# Pairing with two strand edges: a minibinder for aspartyl-tRNA synthetase

An exposed strand edge offers backbone hydrogen bonds, but water already satisfies them, so a binder must replace that water while fitting the side chains alongside. This site on aspartyl-tRNA synthetase from Paracoccaceae has two such edges, set among greasy and charged residues. All structures and outcomes here come from a prediction model, and real binding may differ.

Target: MGRRITTLAAALALAVSVGAAGQARAQDAEEPADDLAAIAAEAAPAPDPGVGQVTNLPLPRYVSLKTSEGNARRGPGLTHRIDWVFTRAGMPLRVTAEYEHWRRVEDFEGAGGWVHYALLSGARTAMVVAEMADLHEDPASGSTVTVHAQRGVVVRLLECMRDWCRVSADGNRGWVIKTALWGVDPDEILQ

Starting binder: MIILAEPLFKIKYDKDEDGNDILKLFIYFADEPEPLELILSKDVKTVEDAIKLMEEAVKKRLQ

The two are predicted to dock like this:
């Protein structure tokens, strides 16, 4: 882990959440009372991968976060504890499992959990994971580049060929090599 | 031209070494592949409070 760990002392007033903070503690199913349901949700990936049992759509597949805040829970239900909160509307997420109104998702680092399907959109986006992505005029390595996108830029996927995607970001369009992106499969064609 | 990344962050509900509930804030900057990881104090209980701290940390870095 090459992460810098810095403990930032909160400057927040002590009155924040003092009296009301106990609700999460009291209402969380910290210890799952329905161990069989929790075990089934954790341990049982679909034995026939490739098709979501709820939607009949492919698994895994990419979606995007519709909202600016999305709770990812340990299990598929409001009684399951939150492990992660995603905060970027439009960020790409990878769906790996389905259960009723819940989708198990992961971000570019594998962080995630179960998110309510209403927080997700089928709109396709990708994130630049290279230090810098070149936006080419044509899908070819020798084609002119006048626009670059930094690591962490989220782009809309307009079209994808085998090795290239045409993207839109910040009012600019161009072709990006797929290896610079997270949010599209290597062989995936998008039209 | 260069399209600049907005800071990306995410929040983890976790536990410290003593088993106490804590929040961790992960902040991503374009010039580093690894995030800045902040362990928030026990007084920070909500996502809204964590966002305020993220904003302060980003502002400090830009000075």
């Amino acid at each position: 882990m090459g992460r810098r760990i810095t403990t930032l002392a909160a400057a927040l007033a002590l009155a924040v959440s003092v009296g009301a903070a106990g609700q999460a503690r009291a209402q969380d199913a910290e210890e799952p009372a329905d161990d069989l349901a929790a075990i089934a949700a954790e341990a049982a990936p679909a034995p026939d991968p490739g098709v979501g049992q709820v939607t009949n759509l492919p698994l895994p597949r990419y979606v995007s976060l519709k909202t600016s805040e999305g709770n990812a829970r340990r299990g598929p239900g409001l009684t399951h504890r939150i492990d992660w909160v995603f905060t970027r509307a439009g960020m790409p997420l990878r769906v790996t499992a389905e259960y009723e109104h819940w989708r198990r998702v992961e971000d570019f680092e594998g962080a995630g959990g179960w998110v309510h399907y209403a927080l997700l959109s089928g709109a396709r986006t990708a994130m630049v994971v290279a230090e810098m992505a070149d936006l080419h005029e044509d899908p070819a390595s020798g084609s002119t580049v006048t626009v670059h996108a930094q690591r962490g830029v989220v782009v809309r996927l307009l079209e994808c060929m085998r090795d290239w995607c045409r993207v839109s970001a910040d009012g600019n369009r161009g072709w990006v090599i797929k290896t610079a992106l997270w949010g599209v499969d290597p062989d995936e064609i998008l039209q | 031209m260069i399209i600049l990344a907005e800071p990306l962050f995410k929040i983890k509900y976790d536990k410290d070494e003593d088993g106490n509930d804590i929040l961790k804030l992960f902040i991503y900057f374009a010039d580093e592949p690894e995030p800045l990881e902040l362990i928030l104090s026990k007084d920070v209980k909500t996502v809204e409070d964590a966002i305020k701290l993220m904003e302060e940390a980003v502002k400090k870095r830009l000075q």

The 63-residue binder pairs its first strand with target Thr146, His148 and Gln150, and its second with target Asp83 and Val85. Each round mutates the best design so far, called the reference, and is compared with it.

## Round 1: lysine 12 to tyrosine, proline 35 to tryptophan, serine 41 to glutamate

Binder Lys12, on the second strand, lies against target Trp84. In the binder's loops, Pro35 grazes target Arg4 and Glu109, while Ser41 has no lasting contact.

The variant is predicted to bind far worse. Tyr12 touches target Asp83 and Trp84, the loop mutations add little contact, and the first strand slips in register. Losing proline's constraint could contribute, but no mutation is isolated.

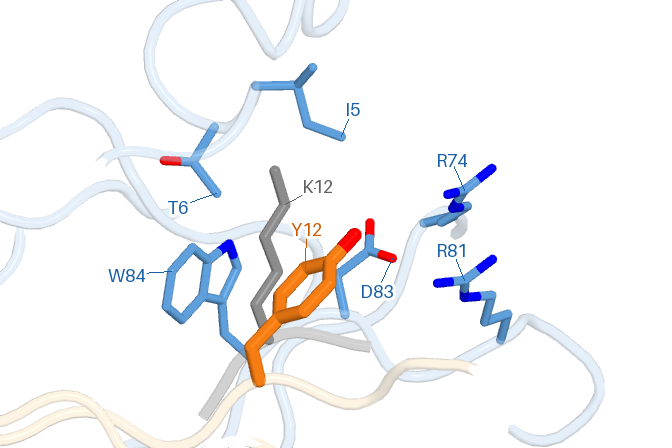
Lysine 12 to tyrosine, with the old side chain gray, the new one orange, and target residues including Asp83 and Trp84 blue. These views use one predicted model apiece and draw its polar contacts as dashes; the discussion ignores those that don't recur across predictions.

## Round 2: leucine 53 to proline

Leu53 sits in the binder's helix, making no persistent contact with the target.

Proline is predicted to boost binding and is carried forward. It also stays off the target, although the backbones of binder Glu6 and Pro7 gain hydrogen bonds to target Arg88. Proline usually disturbs helices, so any benefit is presumably an indirect adjustment of the fold.

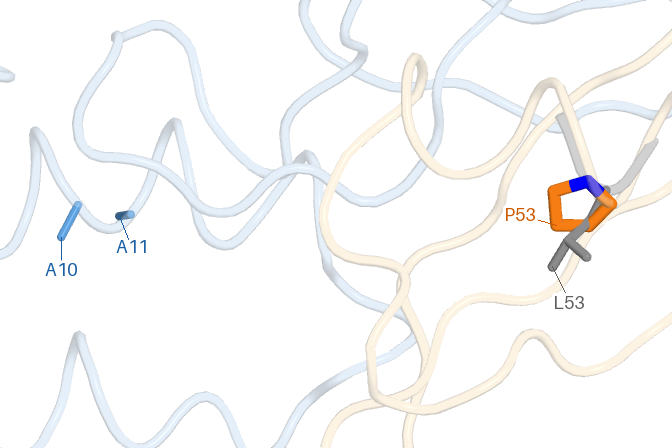
Leucine 53 to proline, with target Ala10 and Ala11.

## Round 3: proline 33 to glutamine

The ring of Pro33, in a binder loop, rests against target Arg151.

Glutamine scores level with the reference and is not kept. The binder moves, and Gln33 only brushes the arginine, suggesting that the ring's contact is dispensable.

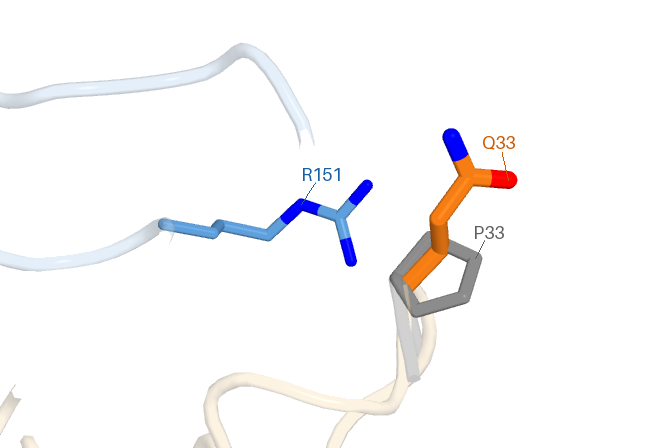
Proline 33 to glutamine beside target Arg151, with the old binder laid onto the new pose.

## Round 4: leucine 4 to isoleucine, alanine 5 to valine, valine 47 to isoleucine

Just past the binder's first strand, Leu4 touches target Gln150, and Ala5 fits against target Gly152 and Val153. Val47, on the helix, meets target Glu69 and Val85.

This is a poorer predicted binder. The strand slides by one residue: Ile4 takes over binder Ile3's hydrophobic patch, and Val5 moves to target Gln150. Ile47 loses target Val85. The added beta-branched residues, which favor extended backbone, may encourage the new register.

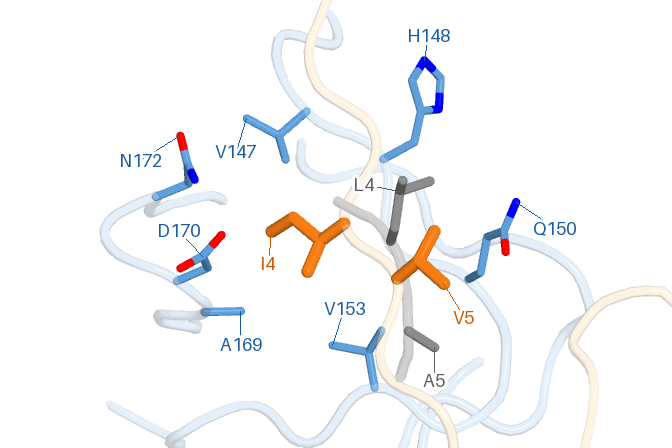
Leucine 4 to isoleucine and alanine 5 to valine, with target Val147, Gln150 and Val153.

## Round 5: leucine 8 to phenylalanine, glutamate 32 to aspartate

Leu8, on the binder's second strand, leans on target Arg88, while loop residue Glu32 skims target Arg151.

The pair scores above the reference, and both mutations stay. Phe8 reaches target Phe108 and Met127 as well as Arg88, though the hydrogen bonds gained in round 2 disappear. Asp32 remains peripheral. A broad ring covering more nonpolar surface is a plausible reason, but the two changes are not separated.

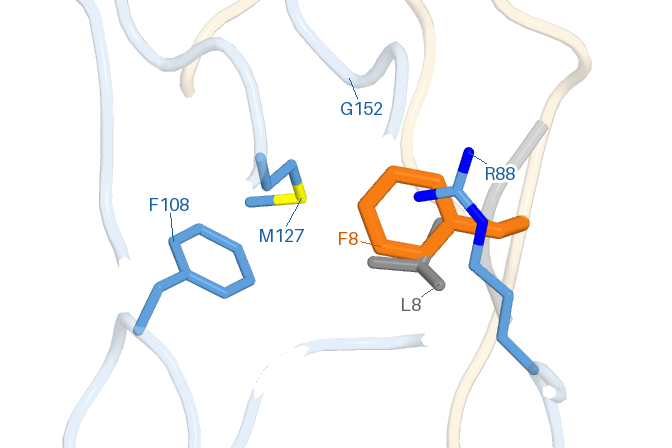
Leucine 8 to phenylalanine among target Arg88, Phe108 and Met127.

## Round 6: isoleucine 3 to valine, phenylalanine 8 to methionine, tyrosine 13 to tryptophan

Binder Ile3 fills the patch around target Val147, Ala149, Val153 and Ala169. Phe8 holds the contacts just described, and Tyr13 covers target Ile82, Asp83 and Val85.

Together these mutations are predicted to diminish binding. The binder repositions, Val3 reaches less of its patch, and Trp13 keeps its backbone pairing but rests only on target Ile82. Met8 retains phenylalanine's partners. Looser packing at any of these positions could be responsible.

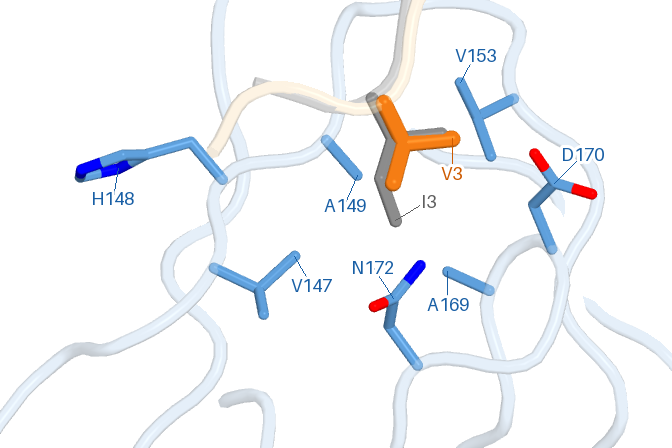
Isoleucine 3 to valine, with target Val147, Ala149, Val153 and Ala169.

## Round 7: tyrosine 13 to histidine, leucine 25 to isoleucine

Besides its side-chain contacts, binder Tyr13 pairs with the backbone of target Asp83. Leu25, on the third strand, has no stable target partner.

Predicted binding is essentially unchanged, and the reference stands. His13 preserves the pairing and touches target Ile82 and Asp83, but not Val85. A smaller ring appears adequate here.

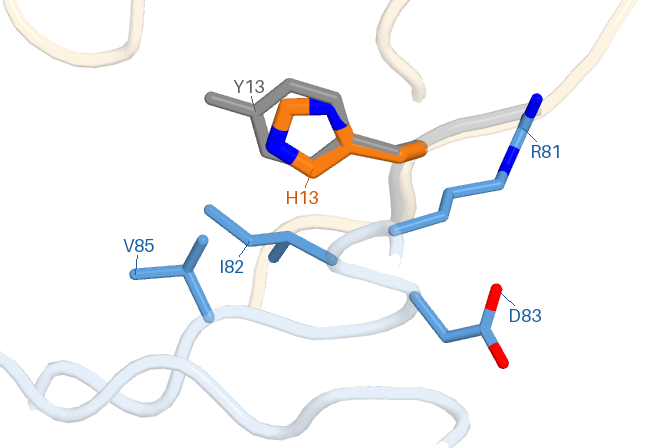
Tyrosine 13 to histidine, with target Arg81, Ile82, Asp83 and Val85.

## Round 8: leucine 4 to asparagine

Binder Leu4 lays a nonpolar side chain against polar target Gln150.

The variant is predicted to bind about as well and is not adopted. Asn4 makes the same contact, so this loop position seems not to need a greasy residue.

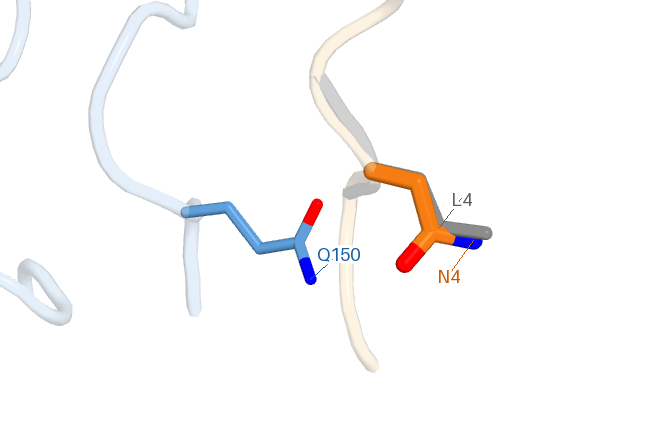
Leucine 4 to asparagine beside target Gln150.

## Round 9: isoleucine 3 to tyrosine, phenylalanine 8 to glutamate, lysine 12 to arginine

Binder Ile3 and Phe8 occupy the patches around target Val153 and Phe108, respectively, and Lys12 flanks target Trp84.

The result is a far poorer predicted binder. It cannot be placed reliably, so there are no new contacts to interpret. Crowding one nonpolar patch while putting a charge into the other is a reasonable suspicion.

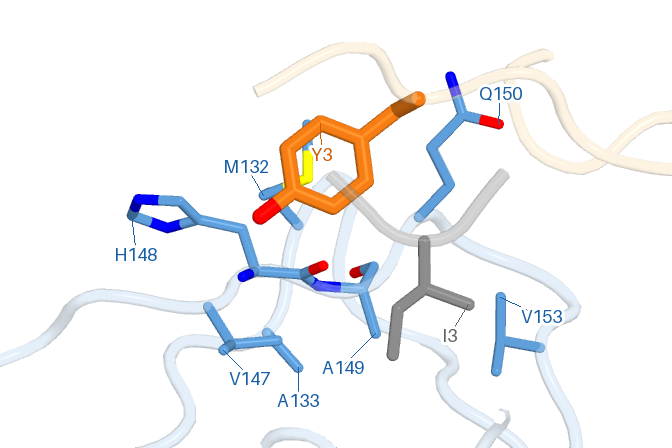
Isoleucine 3 to tyrosine near target Val147, Ala149 and Val153, with the variant laid onto the earlier pose.

## Round 10: leucine 4 to asparagine, isoleucine 11 to leucine, tyrosine 13 to histidine

Binder Leu4 touches target Gln150, and Tyr13 lies over target Ile82, Asp83 and Val85. Ile11, midway along the second strand, engages target Val85 through backbone alone.

This combination is predicted to bind better and becomes the reference. Leu11 adds side-chain contact with target Val85, Asn4 hydrogen-bonds to target Gln150, and His13 gains a backbone hydrogen bond with target Arg81. Asn4 and His13 brought no gain in earlier variants, which points to either Leu11 or cooperation among the mutations.

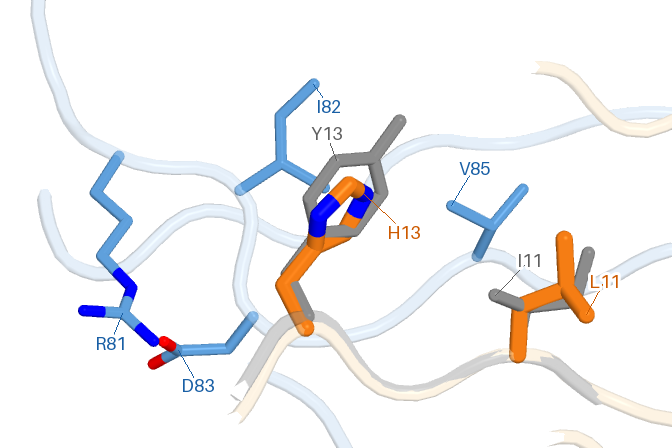
Tyrosine 13 to histidine and isoleucine 11 to leucine, with target Arg81, Ile82, Asp83 and Val85.

## Round 11: isoleucine 3 to phenylalanine, phenylalanine 8 to valine, phenylalanine 9 to tyrosine

Binder Ile3 and Phe8 cover their nonpolar patches, while Phe9 contacts target Thr87 and shares a backbone hydrogen bond with it.

The variant scores far below the reference. Val8 loses target Arg88, Phe108 and Met127, touching only Gly152. Phe3 loses target Val147 and Asn172, while Tyr9 behaves like its predecessor. Poorer filling of the patches probably matters, though the shares are unknown.

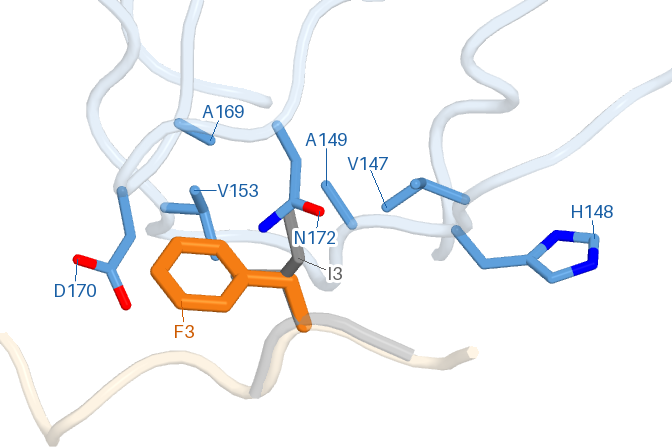
Isoleucine 3 to phenylalanine, with target Val147, Val153 and Asn172.

## Round 12: leucine 11 to histidine, phenylalanine 26 to methionine

Binder Leu11 sits against target Val85, and Phe26 reaches from the third strand to target Trp84.

These mutations are predicted to diminish binding sharply. His11 keeps leucine's contacts, but Met26 hardly reaches the tryptophan, and binder Val47 loses target Glu69 and Thr87. Partly burying a polar ring and removing an aromatic contact could both be costly.

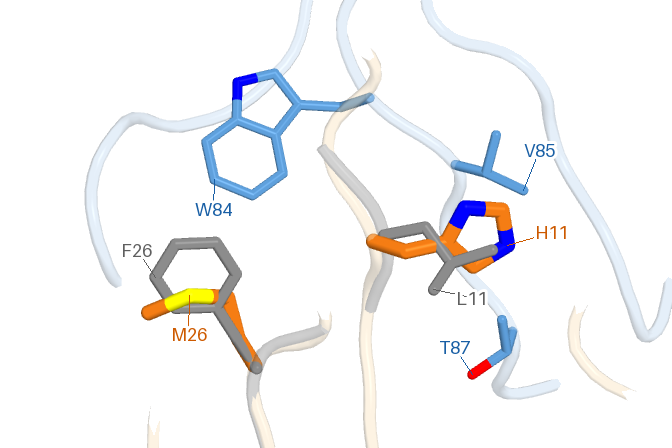
Leucine 11 to histidine and phenylalanine 26 to methionine, with target Trp84, Val85 and Thr87.

## Round 13: methionine 1 to glutamine, tyrosine 28 to glutamate, proline 33 to lysine

Binder Met1 pairs with target Thr146 and His148 and touches Asn172. Tyr28, on the third strand, meets target Phe108 and hydrogen-bonds to Glu109. Pro33 adjoins target Arg151.

The design is predicted to bind much worse. It settles differently, with Gln1 retaining only the His148 pairing and Lys33 scarcely meeting the arginine. Glu28 loses target Phe108 and puts a carboxylate beside Glu109, so repulsion may be part of the cost.

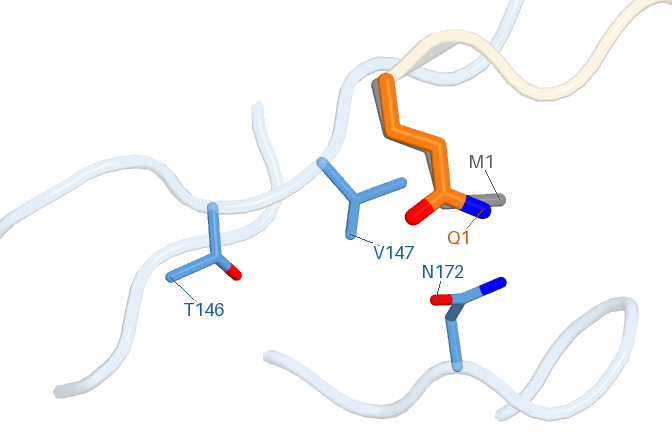
Methionine 1 to glutamine, with target Thr146, Val147 and Asn172.

## Round 14: phenylalanine 9 to glutamine, lysine 15 to aspartate

On the binder's second strand, Phe9 covers target Thr87, and Lys15 sits near the like-charged target Arg81.

The pair scores below the reference. This happens even though Asp15 forms a salt bridge with the arginine and Gln9 keeps the threonine contacts, so the contacts do not explain it. Perhaps an exposed ion pair cannot repay the loss of a hydrophobic ring.

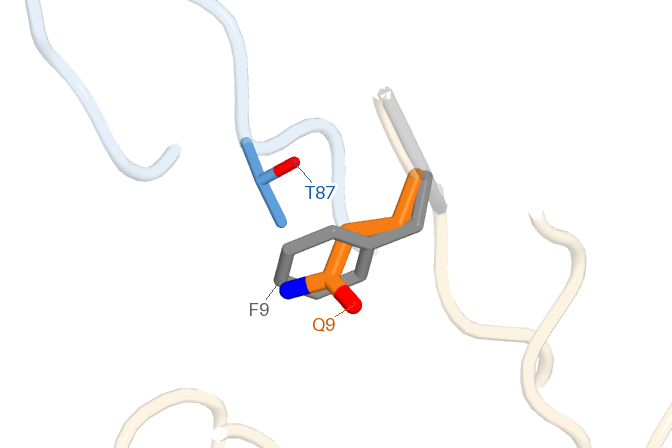
Phenylalanine 9 to glutamine beside target Thr87.

## Round 15: lysine 10 to tryptophan, valine 47 to tyrosine

Binder Lys10 runs along target Trp84 and forms salt bridges with Asp107 and Glu109. Binder Val47 touches target Glu69 and Thr87.

A much poorer predicted binder results. Trp10 spreads over more surface, including target Phe86 and Met91, and hydrogen-bonds to Asp107, but the salt bridges vanish and the binder is displaced. Tyr47 keeps valine's partners, making lost charge pairing the likelier, though unproven, cause.

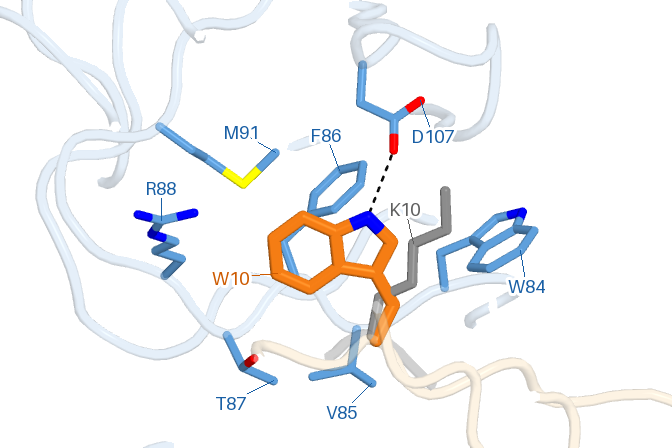
Lysine 10 to tryptophan, with target Trp84, Phe86, Met91 and Asp107.

## Round 16: alanine 5 to valine, phenylalanine 8 to methionine, leucine 11 to histidine

Binder Ala5 nestles against target Gly152 and Val153, Phe8 spans target Arg88, Phe108 and Met127, and Leu11 covers target Val85.

This set is predicted to bind far worse. Val5 keeps alanine's contacts, Met8 loses the arginine, and new contacts appear with the target's N-terminal segment. As in round 12, His11 coincides with binder Val47 losing its partners, strengthening the suspicion that histidine fits poorly here.

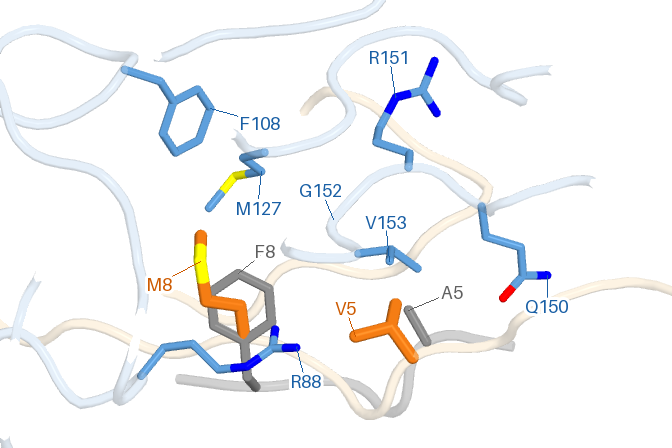
Alanine 5 to valine and phenylalanine 8 to methionine near target Arg88, Phe108 and Val153, with the old binder laid onto the new pose.

## Round 17: alanine 30 to leucine

Ala30, in a binder loop, touches target Gln150 and makes a backbone hydrogen bond with target Arg151.

Leucine is predicted to diminish binding. That hydrogen bond survives, but Leu30 and binder Asn4 both lose target Gln150, as does the hydrogen bond from binder Ala5. The extra bulk probably disrupts this close junction.

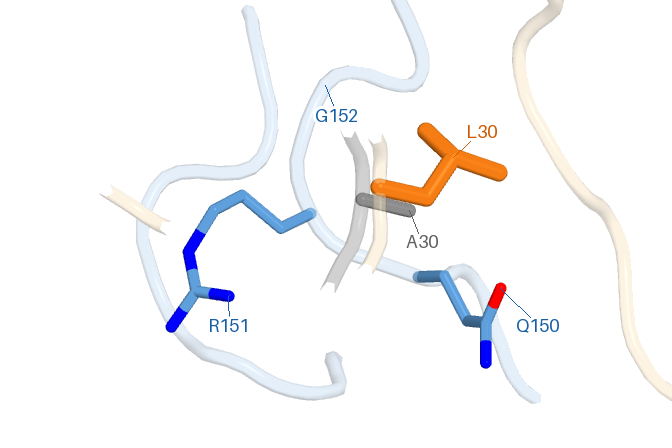
Alanine 30 to leucine, with target Gln150, Arg151 and Gly152.

## Round 18: isoleucine 3 to valine, tyrosine 28 to phenylalanine, phenylalanine 29 to leucine

Binder Ile3 fills the patch around target Val153, Tyr28 engages target Phe108 and Glu109, and Phe29 just reaches target Arg151.

The variant scores on a par with the reference, which is retained. Val3 covers less surface, Phe28 keeps its packing without the hydrogen bond, and Leu29 stays marginal. Valine and loss of the hydroxyl seem tolerable, hinting that round 6 suffered more from its other mutations.

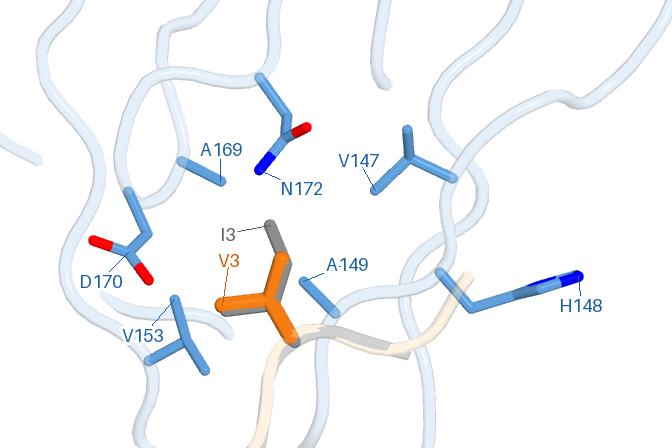
Isoleucine 3 to valine, with target Val147, Ala149 and Val153.

## The resulting design and what the target asks for

The best design is the one from round 10, a far better predicted binder than the start. It carries Asn4, Phe8, Leu11, His13, Asp32 and Pro53.

Final binder: MIINAEPFFKLKHDKDEDGNDILKLFIYFADDPEPLELILSKDVKTVEDAIKPMEEAVKKRLQ

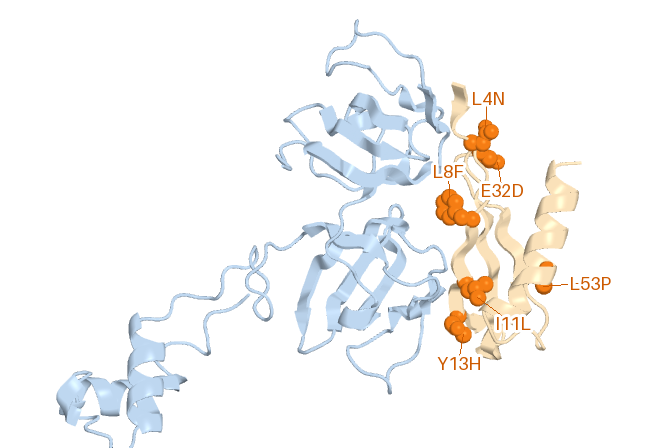
The final complex, with the target pale blue, the binder pale orange, and side chains that differ from the start as orange spheres.

The predictions favor backbone pairing along both target edges, through binder positions 1 and 3 on one side and 11 and 13 on the other. They favor a branched aliphatic residue at 3, phenylalanine at 8 against target Phe108 and Met127, and leucine at 11 over target Val85. Lysine at 10 complements target Asp107 and Glu109, aromatic rings suit binder positions 9, 26 and 28, and position 30 is best kept small. Positions 4, 13 and 33 accept some polar replacements, and proline at 53 helps without a direct contact.

The changes to avoid, mostly inferred from combined mutations, are large rings at 3, a short or acidic side chain at 8, loss of the positive charge at 10, histidine at 11, a carboxylate at 28, and anything that slides the first strand out of register.